# Fitting an antibody to a recombinase helix

An exposed hydrophobic patch edged with charges poses a two-part problem: a binder must cover the greasy side chains without stranding the polar groups beside them. Here that patch lies on a helix and neighbouring loops of a resolvase/invertase-type recombinase catalytic domain-containing protein from Streptomyces sp. NBS 14/10. All structures and binding effects below are computed, not measured.

Target: MSLGRTYQVDRYGIYERLSRVTEASTSIERQDEACRVEVRRRNGRVVGVWTDEGVSGAKPPLERPGMRELLDHVMGMDALMVWKIDRIARSFLGFAEIVKKLDDHNVALISATEPVDMSGPTGR

Starting antibody Fv: VH: EVQLVESGGGLIQPGGSLRLSCSASEFNFYRQIMTWVRQAPGKGLEWVSIIATPSLQNYADSVKGRFSISRDDSRNTLYLQMNSLRAEDTAVYYCARLVIEPNPNNPYGTKLIWGQGTMVTVSS VL: QSALTQPPSASGSPGQSVTISCTGTRSDIGGSFGVSWYQQHPGKAPKLIISEDNKRPSGVPARFSGSKSGNRASLTVSGLQTEDEADYYCSSLDFELDQLVFGTGTKVTVL

This is the structural model for those sequences.
């Protein structure tokens, strides 16, 4: 019996963030579409979308409602897709906390708009 | 073994430009916080610049506007572009990996893993 | 000026103890990031001797110890040996400025 050892990245979470709400739905909608297009290009499926509107990326991750809930669900994904890597955090402490959580669960970090080589060890 | 190797140092005239490179090996570069630290002859350590993502980076006031930090994760390489060089920029430039171990109990571990340095001399 | 304050020099005879202070602010030494200490011999890259305020990496002699209280950190070298003659720097990350901060450095002389 074999457990099957595929490195296919199938389950994608999406994280979206804007610091100002007034144009958030249009900009969030663009982030969402760019992320979903890239997930489909990679033959993946979206297993969740987490959004923080009107929330600074400098805020601690657990004080960002969408990011807090996302971090509770990392076991359910193979990769986290963001529009650009800067959506993750605007502070070094916050960046380190999020990356450690992703790494502890072997979750790749992928940008829909930046080089593929930032997608993690398995790179596409 | 050696994890970080700097290159690109040398003698340059005031007003000139140099690009320093730092090649990383034996670790996954894309998720690391990287920094440049310099030391003028006979002087102390001075932080120069730090980067986590293209939009999460910072500079010492003494180099802001003249120096630019960047990274190419596909090549495991950190860069420091130095423009409008001055005599006071003369120093050994160290590349370093900043390790932050988030720990809710206390305190977050911070440490630098240093390269061996590359000498930049700015002289007429 | 984003520098942590250290005394410029400290000295002791072999076998004695030397303590080096490092004073910062609420946003660096007093904050969430652990203080680290580096030893530097002439012509060499700095070497980590203390991280997380008081942790010694593998291979660092037990005579090196660190502590922190409020905005002040201390490095103590007990049982001073001639090879301990070096420059010592404290460091912390300032969580409000997102800057790495070094101390001004302390030259330890073994008499």
């Amino acid at each position: 019996m074999s457990l099957g050892r595929t490195y296919q990245v199938d389950r994608y979470g999406i994280y979206e963030r804007l610091s100002r709400v007034t144009e958030a739905s249009t900009s969030i909608e663009r982030q969402d579409e760019a992320c979903r297009v890239e997930v489909r290009r990679r033959n993946g499926r979206v297993v969740g979308v987490w959004t923080d509107e009107g929330v600074s990326g400098a805020k601690p991750p657990l004080e960002r409602p969408g990011m807090r809930e996302l971090l509770d669900h990392v076991m359910g994904m193979d990769a986290l897709m963001v529009w650009k890597i800067d959506r993750i955090a605007r502070s070094f402490l916050g960046f380190a906390e999020i990356v450690k959580k992703l790494d502890d669960h072997n979750v790749a970090l992928i940008s829909a708009t930046e080089p593929v080589d930032m997608s993690g060890p398995t790179g596409r | 073994e050696v994890q970080l190797v700097e290159s690109g140092g040398g003698l340059i005239q005031p007003g000139g430009s140099l690009r320093l490179s730092c090649s990383a090996s034996e670790f996954n570069f894309y998720r690391q916080i990287m920094t440049w630290v310099r030391q003028a002859p006979g002087k102390g350590l001075e932080w120069v610049s730090i980067i986590a993502t293209p939009s999460l980076q910072n500079y010492a006031d003494s180099v802001k506007g003249r120096f630019s930090i960047s990274r190419d994760d596909s090549r495991n390489t950190l860069y420091l572009q130095m423009n409008s060089l001055r005599a006071e920029d003369t120093a050994v430039y160290y590349c370093a990996r900043l390790v932050i171990e988030p720990n809710p109990n206390n305190p977050y571990g911070t440490k630098l893993i240093w390269g061996q340095g590359t000498m930049v001399t700015v002289s007429s | 000026q984003s520098a942590l304050t250290q005394p410029p020099s400290a000295s002791g005879s072999p076998g004695q103890s030397v303590t080096i202070s490092c004073t910062g602010t609420r946003s660096d030494i007093g904050g969430s990031f652990g203080v680290s200490w580096y030893q530097q011999h002439p012509g060499k890259a700095p070497k980590l001797i203390i991280s997380e305020d008081n942790k010694r990496p593998s291979g660092v002699p037990a005579r090196f110890s660190g502590s922190k209280s409020g905005n002040r950190a201390s490095l103590t070298v007990s049982g001073l040996q001639t090879e301990d003659e070096a420059d010592y720097y404290c460091s912390s990350l300032d969580f409000e400025l997102d800057q790495l901060v070094f101390g001004t450095g302390t030259k330890v002389t073994v008499l």

Binder residues carry HC (heavy chain) or LC (light chain), and unprefixed residues belong to the target. Numbering is sequential along each chain. Each design is compared with the working design, the best so far.

## HC Y30I, T53F and P54Y

Together, HC Y30I, T53F and P54Y are predicted to weaken binding sharply. Originally, HC Y30 in CDR-H1 rests on G120 and P121, while in CDR-H2, HC T53 meets I85 and F95 and HC P54 grazes E114. The variant has no reliable placement. Two new aromatic rings may crowd CDR-H2, but no edit can be singled out.

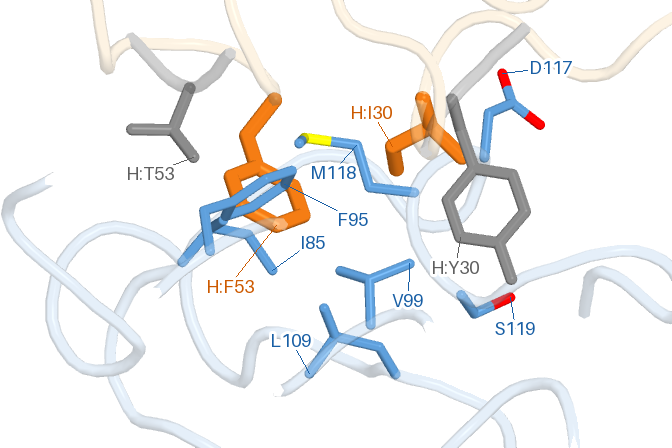
HC T53F and Y30I overlaid on the earlier pose near I85, F95 and L109, with old side chains gray, new ones orange and target residues blue. Only one of the repeated predictions is pictured each time, with dashes for its possible hydrogen bonds; the text counts only contacts that most of the models share.

## HC T53S

HC T53S alone gives a large predicted loss. Serine keeps threonine's hydroxyl but drops its methyl group, which may matter for packing against I85 and F95 in this setting. The model finds no dependable pose to confirm that.

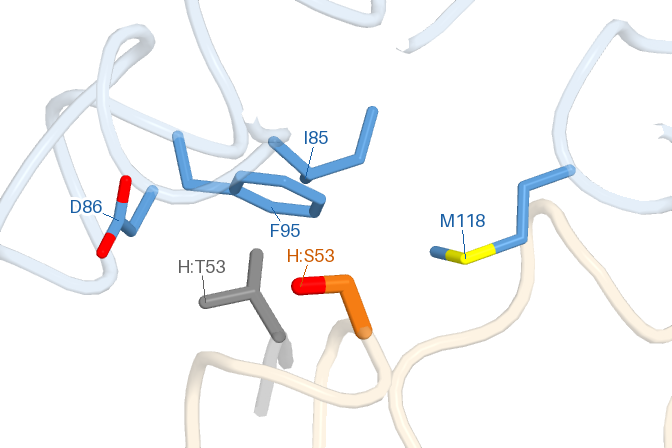
HC T53S overlaid on the earlier pose, beside I85 and F95.

## HC Y108G

With HC Y108G, the antibody is far less likely to bind, by the model. This CDR-H3 tyrosine suits a boundary between chemistries, lying against L93 while hydrogen bonding to E97. Glycine can do neither and may also loosen the loop, although the resulting pose is too uncertain to interpret.

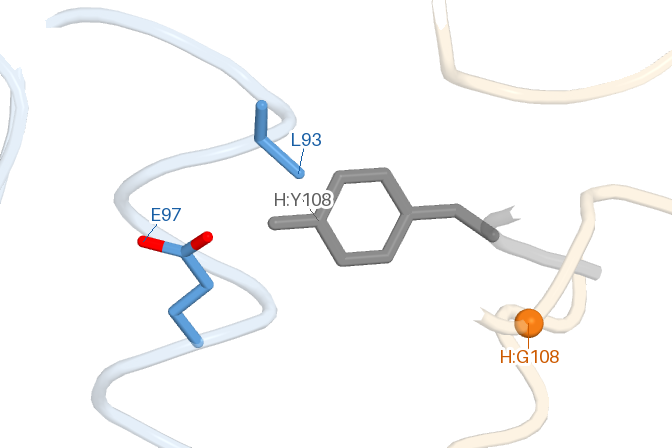
HC Y108G overlaid on the earlier pose, facing L93 and E97.

## HC P54W, HC L56T and LC D98E

Combining HC P54W, HC L56T and LC D98E is expected to reduce affinity greatly. HC L56 normally spans R90, S91, F92 and F95, a reach that threonine probably lacks. The other edits enlarge residues beside E114 and F92, respectively. With no trustworthy pose, their contributions remain unresolved.

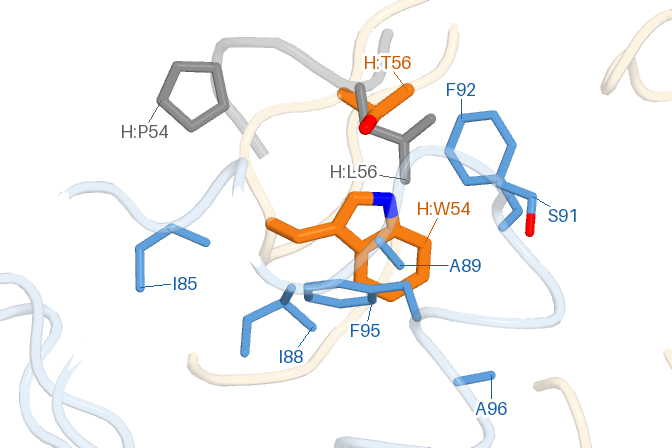
HC P54W and L56T overlaid on the earlier pose, near I85, F92 and F95.

## LC S32K and F95L

The pair LC S32K and F95L outperforms the starting antibody in silico. Neither original residue touches the target consistently. Now LC L95 in CDR-L3 packs against the target's L93, and LC K32 in CDR-L1 brushes it, although HC P102 loses A96. Better coverage of the exposed leucine plausibly explains the gain. Both edits enter the working design.

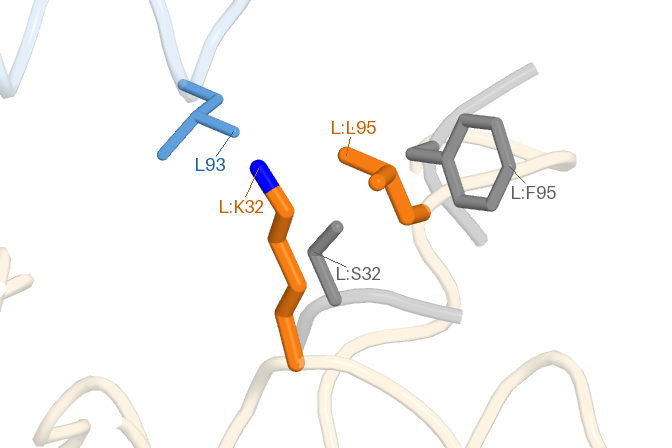
LC F95L and S32K around the target's L93.

## HC P102V, LC F33I and LC D98N

HC P102V, LC F33I and LC D98N together are predicted to strengthen binding. In CDR-H3, HC V102 retains E97 and K100 and recovers A96, while LC I33 covers L93 as phenylalanine did. LC N98 goes beyond aspartate's packing on F92, adding contact with S91 and hydrogen bonds to the R90 and F92 backbone.

The pose also shifts. HC P54 settles against E114 and HC S55 bonds to the D86 backbone, while HC Y30 leaves L109 and HC R31 leaves V99. The credit cannot be divided, and all three edits carry forward.

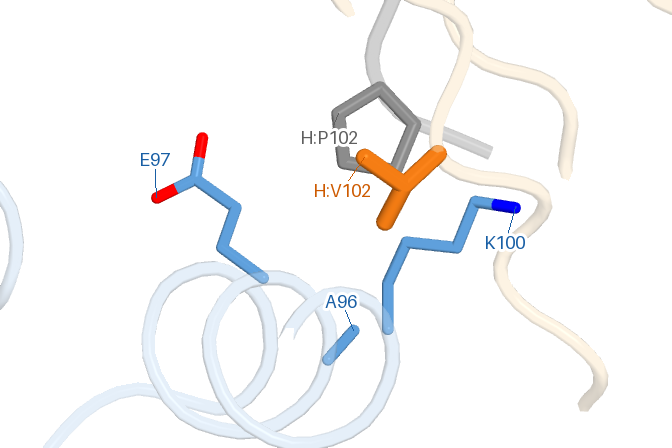
HC P102V beside A96, E97 and K100.

## LC L93G and N98D

LC L93G with N98D underperforms the working design in silico. Glycine gives up a faint contact with the target's L93. Aspartate still touches F92 but loses both backbone hydrogen bonds, perhaps because a carboxylate cannot donate them as an amide can. CDR-H2 also loses contacts with E114 and D86, and new heavy-chain contacts elsewhere apparently do not compensate.

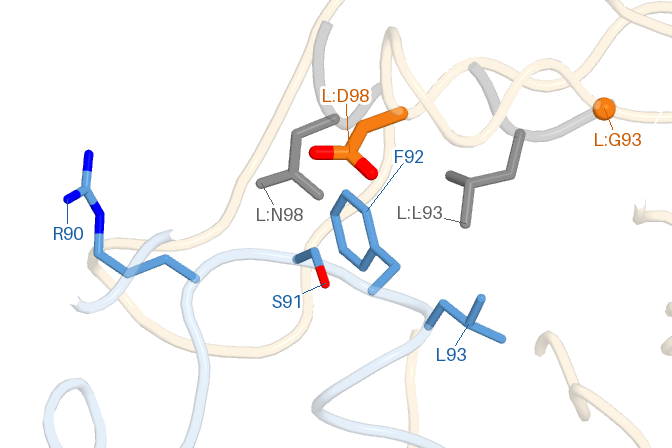
LC N98D and L93G near the target's R90, S91, F92 and L93.

## HC T53S in the current working design

This time HC T53S is expected to enhance affinity, and it is kept. Its surroundings have changed: HC T53 now sits against I85 and V116 and hydrogen bonds to E114. Serine preserves the I85 contact and that bond while releasing V116. The methyl group may be dispensable in the shifted pose, though the contacts do not explain why removing it helps.

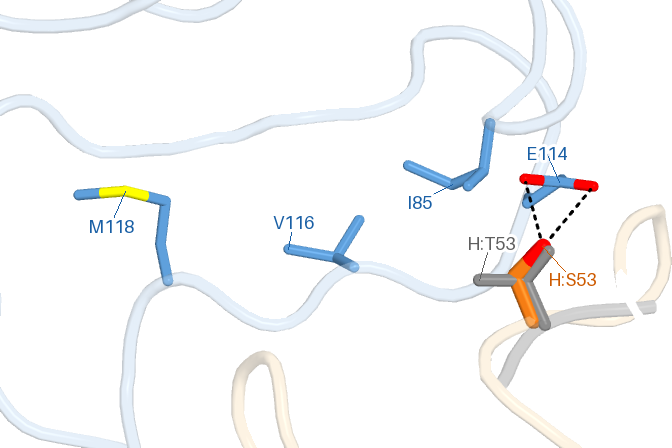
HC T53S among I85, E114 and V116.

## HC S55A and LC L93K

A large predicted loss follows HC S55A and LC L93K. HC S55 packs against K84 and D86 and hydrogen bonds to E114 and the backbone of I85 and D86. Alanine keeps only the D86 packing and its own backbone bond to E114. LC K93 reaches F92, while HC I100 loses that ring. The missing hydroxyl is a likely cause, though it is not tested alone.

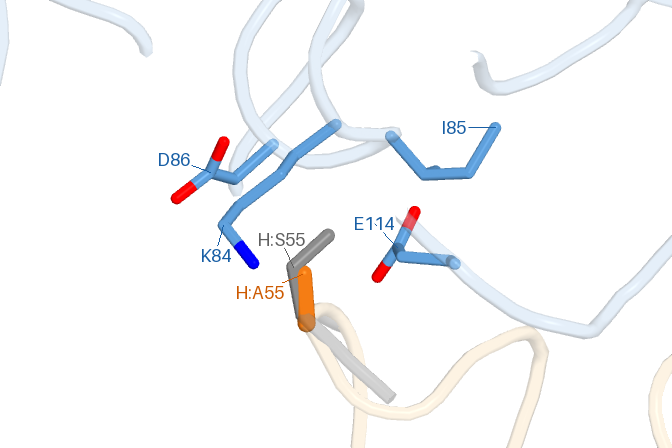
HC S55A beside K84, I85, D86 and E114.

## HC N28F, HC S55N and LC N98P

HC N28F, HC S55N and LC N98P make the antibody much less likely to bind, by the model. HC position 28 makes no stable contact before or after. HC N55 only skims D86, suggesting that a larger polar group cannot simply inherit serine's network. LC P98 touches F92 but cannot donate hydrogen bonds. The pose moves, and HC S53 loses its bond to E114.

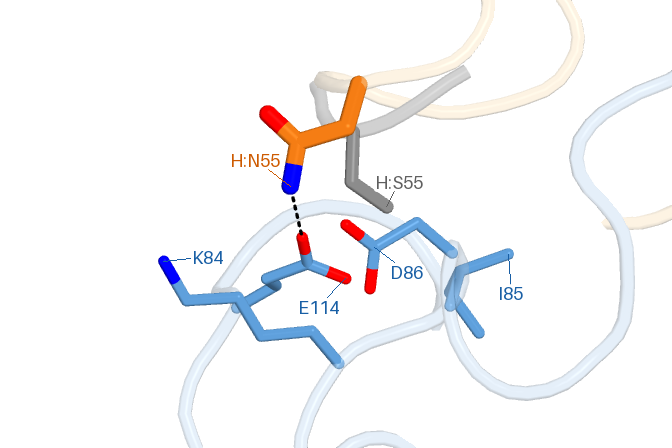
HC S55N near K84, I85, D86 and E114.

## HC I100W and Y108R

In CDR-H3, HC I100W and Y108R are predicted to weaken binding. Tryptophan reaches the same F92, L93 and A96 as isoleucine. Arginine might seem a natural partner for E97, yet it only packs there, losing tyrosine's hydrogen bond and L93 contact. HC V102 also lets go of A96 and E97, so the bulkier pair may sit less snugly on the helix.

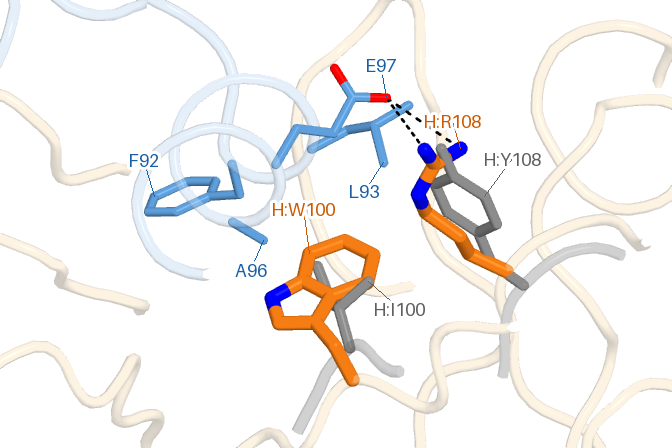
HC I100W and Y108R facing F92, L93, A96 and E97.

## HC Y30S, S53I and P104D

The trio HC Y30S, S53I and P104D is expected to reduce affinity. HC Y30, which in the working design bonds to the L109 backbone and rests on D117, becomes a serine that just grazes D117 and M118. HC I53 gains F95 but forfeits the E114 bond, and HC S55 loses its bond to I85. HC position 104 stays clear of the target. Extra hydrophobic contact seems a poor trade for these polar links.

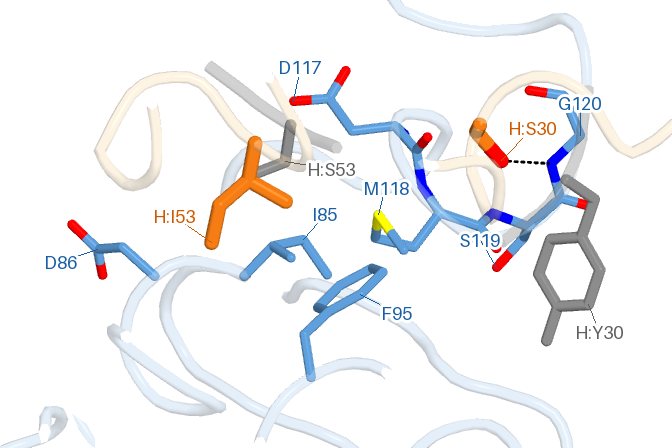
HC Y30S and S53I near I85, F95, D117 and M118.

## HC S53G and LC N98D

Pairing HC S53G with LC N98D brings a predicted loss. Glycine has little contact with I85 and no bond to E114, and nearby HC S55 loses K84 and its I85 bond. LC D98 keeps the F92 backbone bond this time but loses the one to R90. Either weakened network could be responsible.

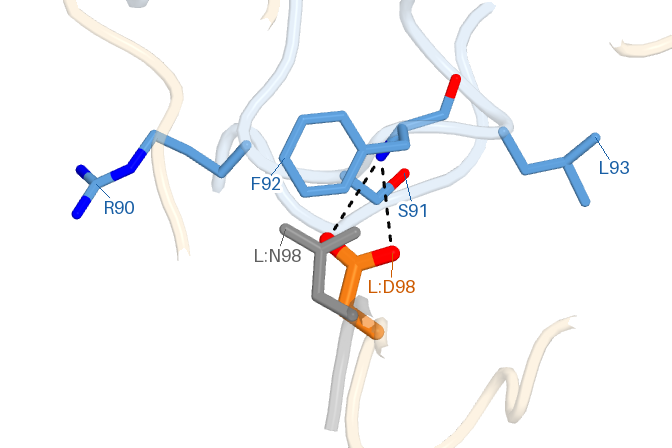
LC N98D beside R90, S91 and F92.

## HC N58D

HC N58D leaves predicted binding essentially unchanged. This CDR-H2 asparagine only brushes F92, and aspartate makes no lasting contact, consistent with a peripheral position. The working design stays as it is.

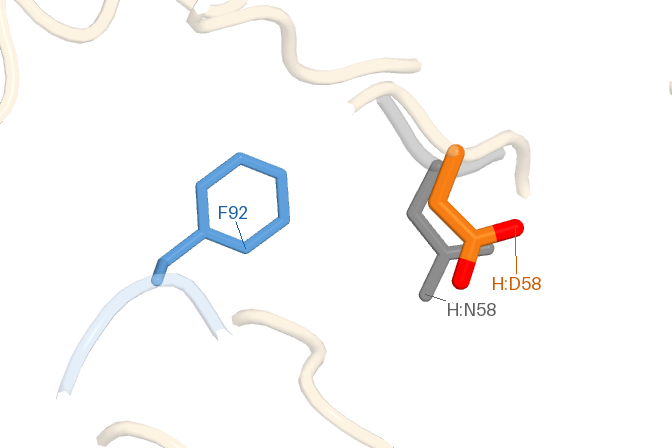
HC N58D near F92.

## LC K32P

With LC K32P, the antibody is about as likely to bind, by the model, and the edit is not kept. LC K32 forms a salt bridge with E97 in the working design, whereas proline is out of contact. An exposed ion pair may add little because water competes for both charges.

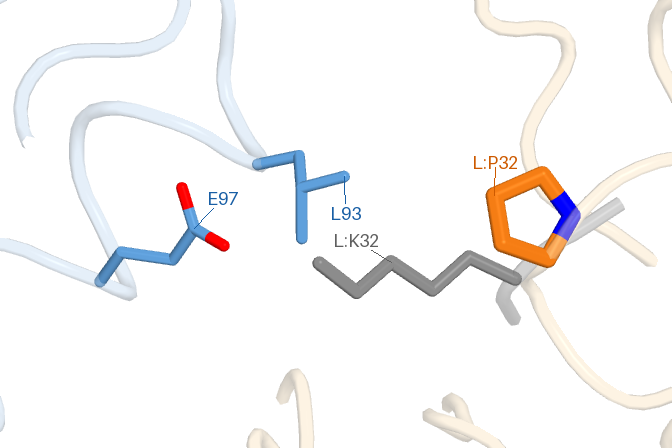
LC K32P near L93 and E97.

## The final design

The best design carries HC T53S and P102V with LC S32K, F33I, F95L and D98N. It far outperforms the start in silico, with a confidently modelled interface.

Final Fv: VH: EVQLVESGGGLIQPGGSLRLSCSASEFNFYRQIMTWVRQAPGKGLEWVSIIASPSLQNYADSVKGRFSISRDDSRNTLYLQMNSLRAEDTAVYYCARLVIEVNPNNPYGTKLIWGQGTMVTVSS VL: QSALTQPPSASGSPGQSVTISCTGTRSDIGGKIGVSWYQQHPGKAPKLIISEDNKRPSGVPARFSGSKSGNRASLTVSGLQTEDEADYYCSSLDLELNQLVFGTGTKVTVL

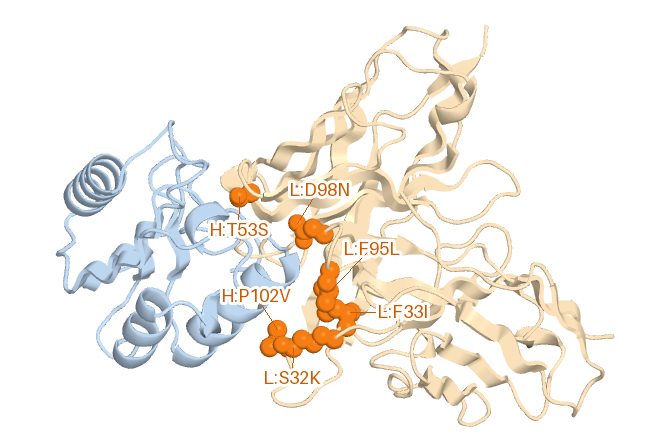
The final complex, with the target pale blue, the binder pale orange and side chains that differ from the start as orange spheres.

## What this target wants

The predictions favor mostly aliphatic cover for the hydrophobic helix face. HC I33, I50, A52, L56 and I100 surround F92, with several also reaching F95, while LC L95 covers L93 and HC V102 covers A96. Tyrosine at HC 108 serves both L93 and E97.

Around that core, they favor neutral hydrogen-bonding groups: small serines at HC 53 and 55 by I85, D86 and E114, and asparagine at LC 98 against the R90 and F92 backbone. HC Y30 and R31 hold the flank through L109 and D103, though their individual worth is untested. HC 58 and LC 32 appear more tolerant.

The predictions argue against stripping HC Y108 and, from combined edits, against crowding HC 53 and 54, shortening HC L56, or replacing HC S55 or LC N98. Preferences also depend on context: serine at HC 53 is disfavored in the starting antibody and favored once the surrounding interface has changed.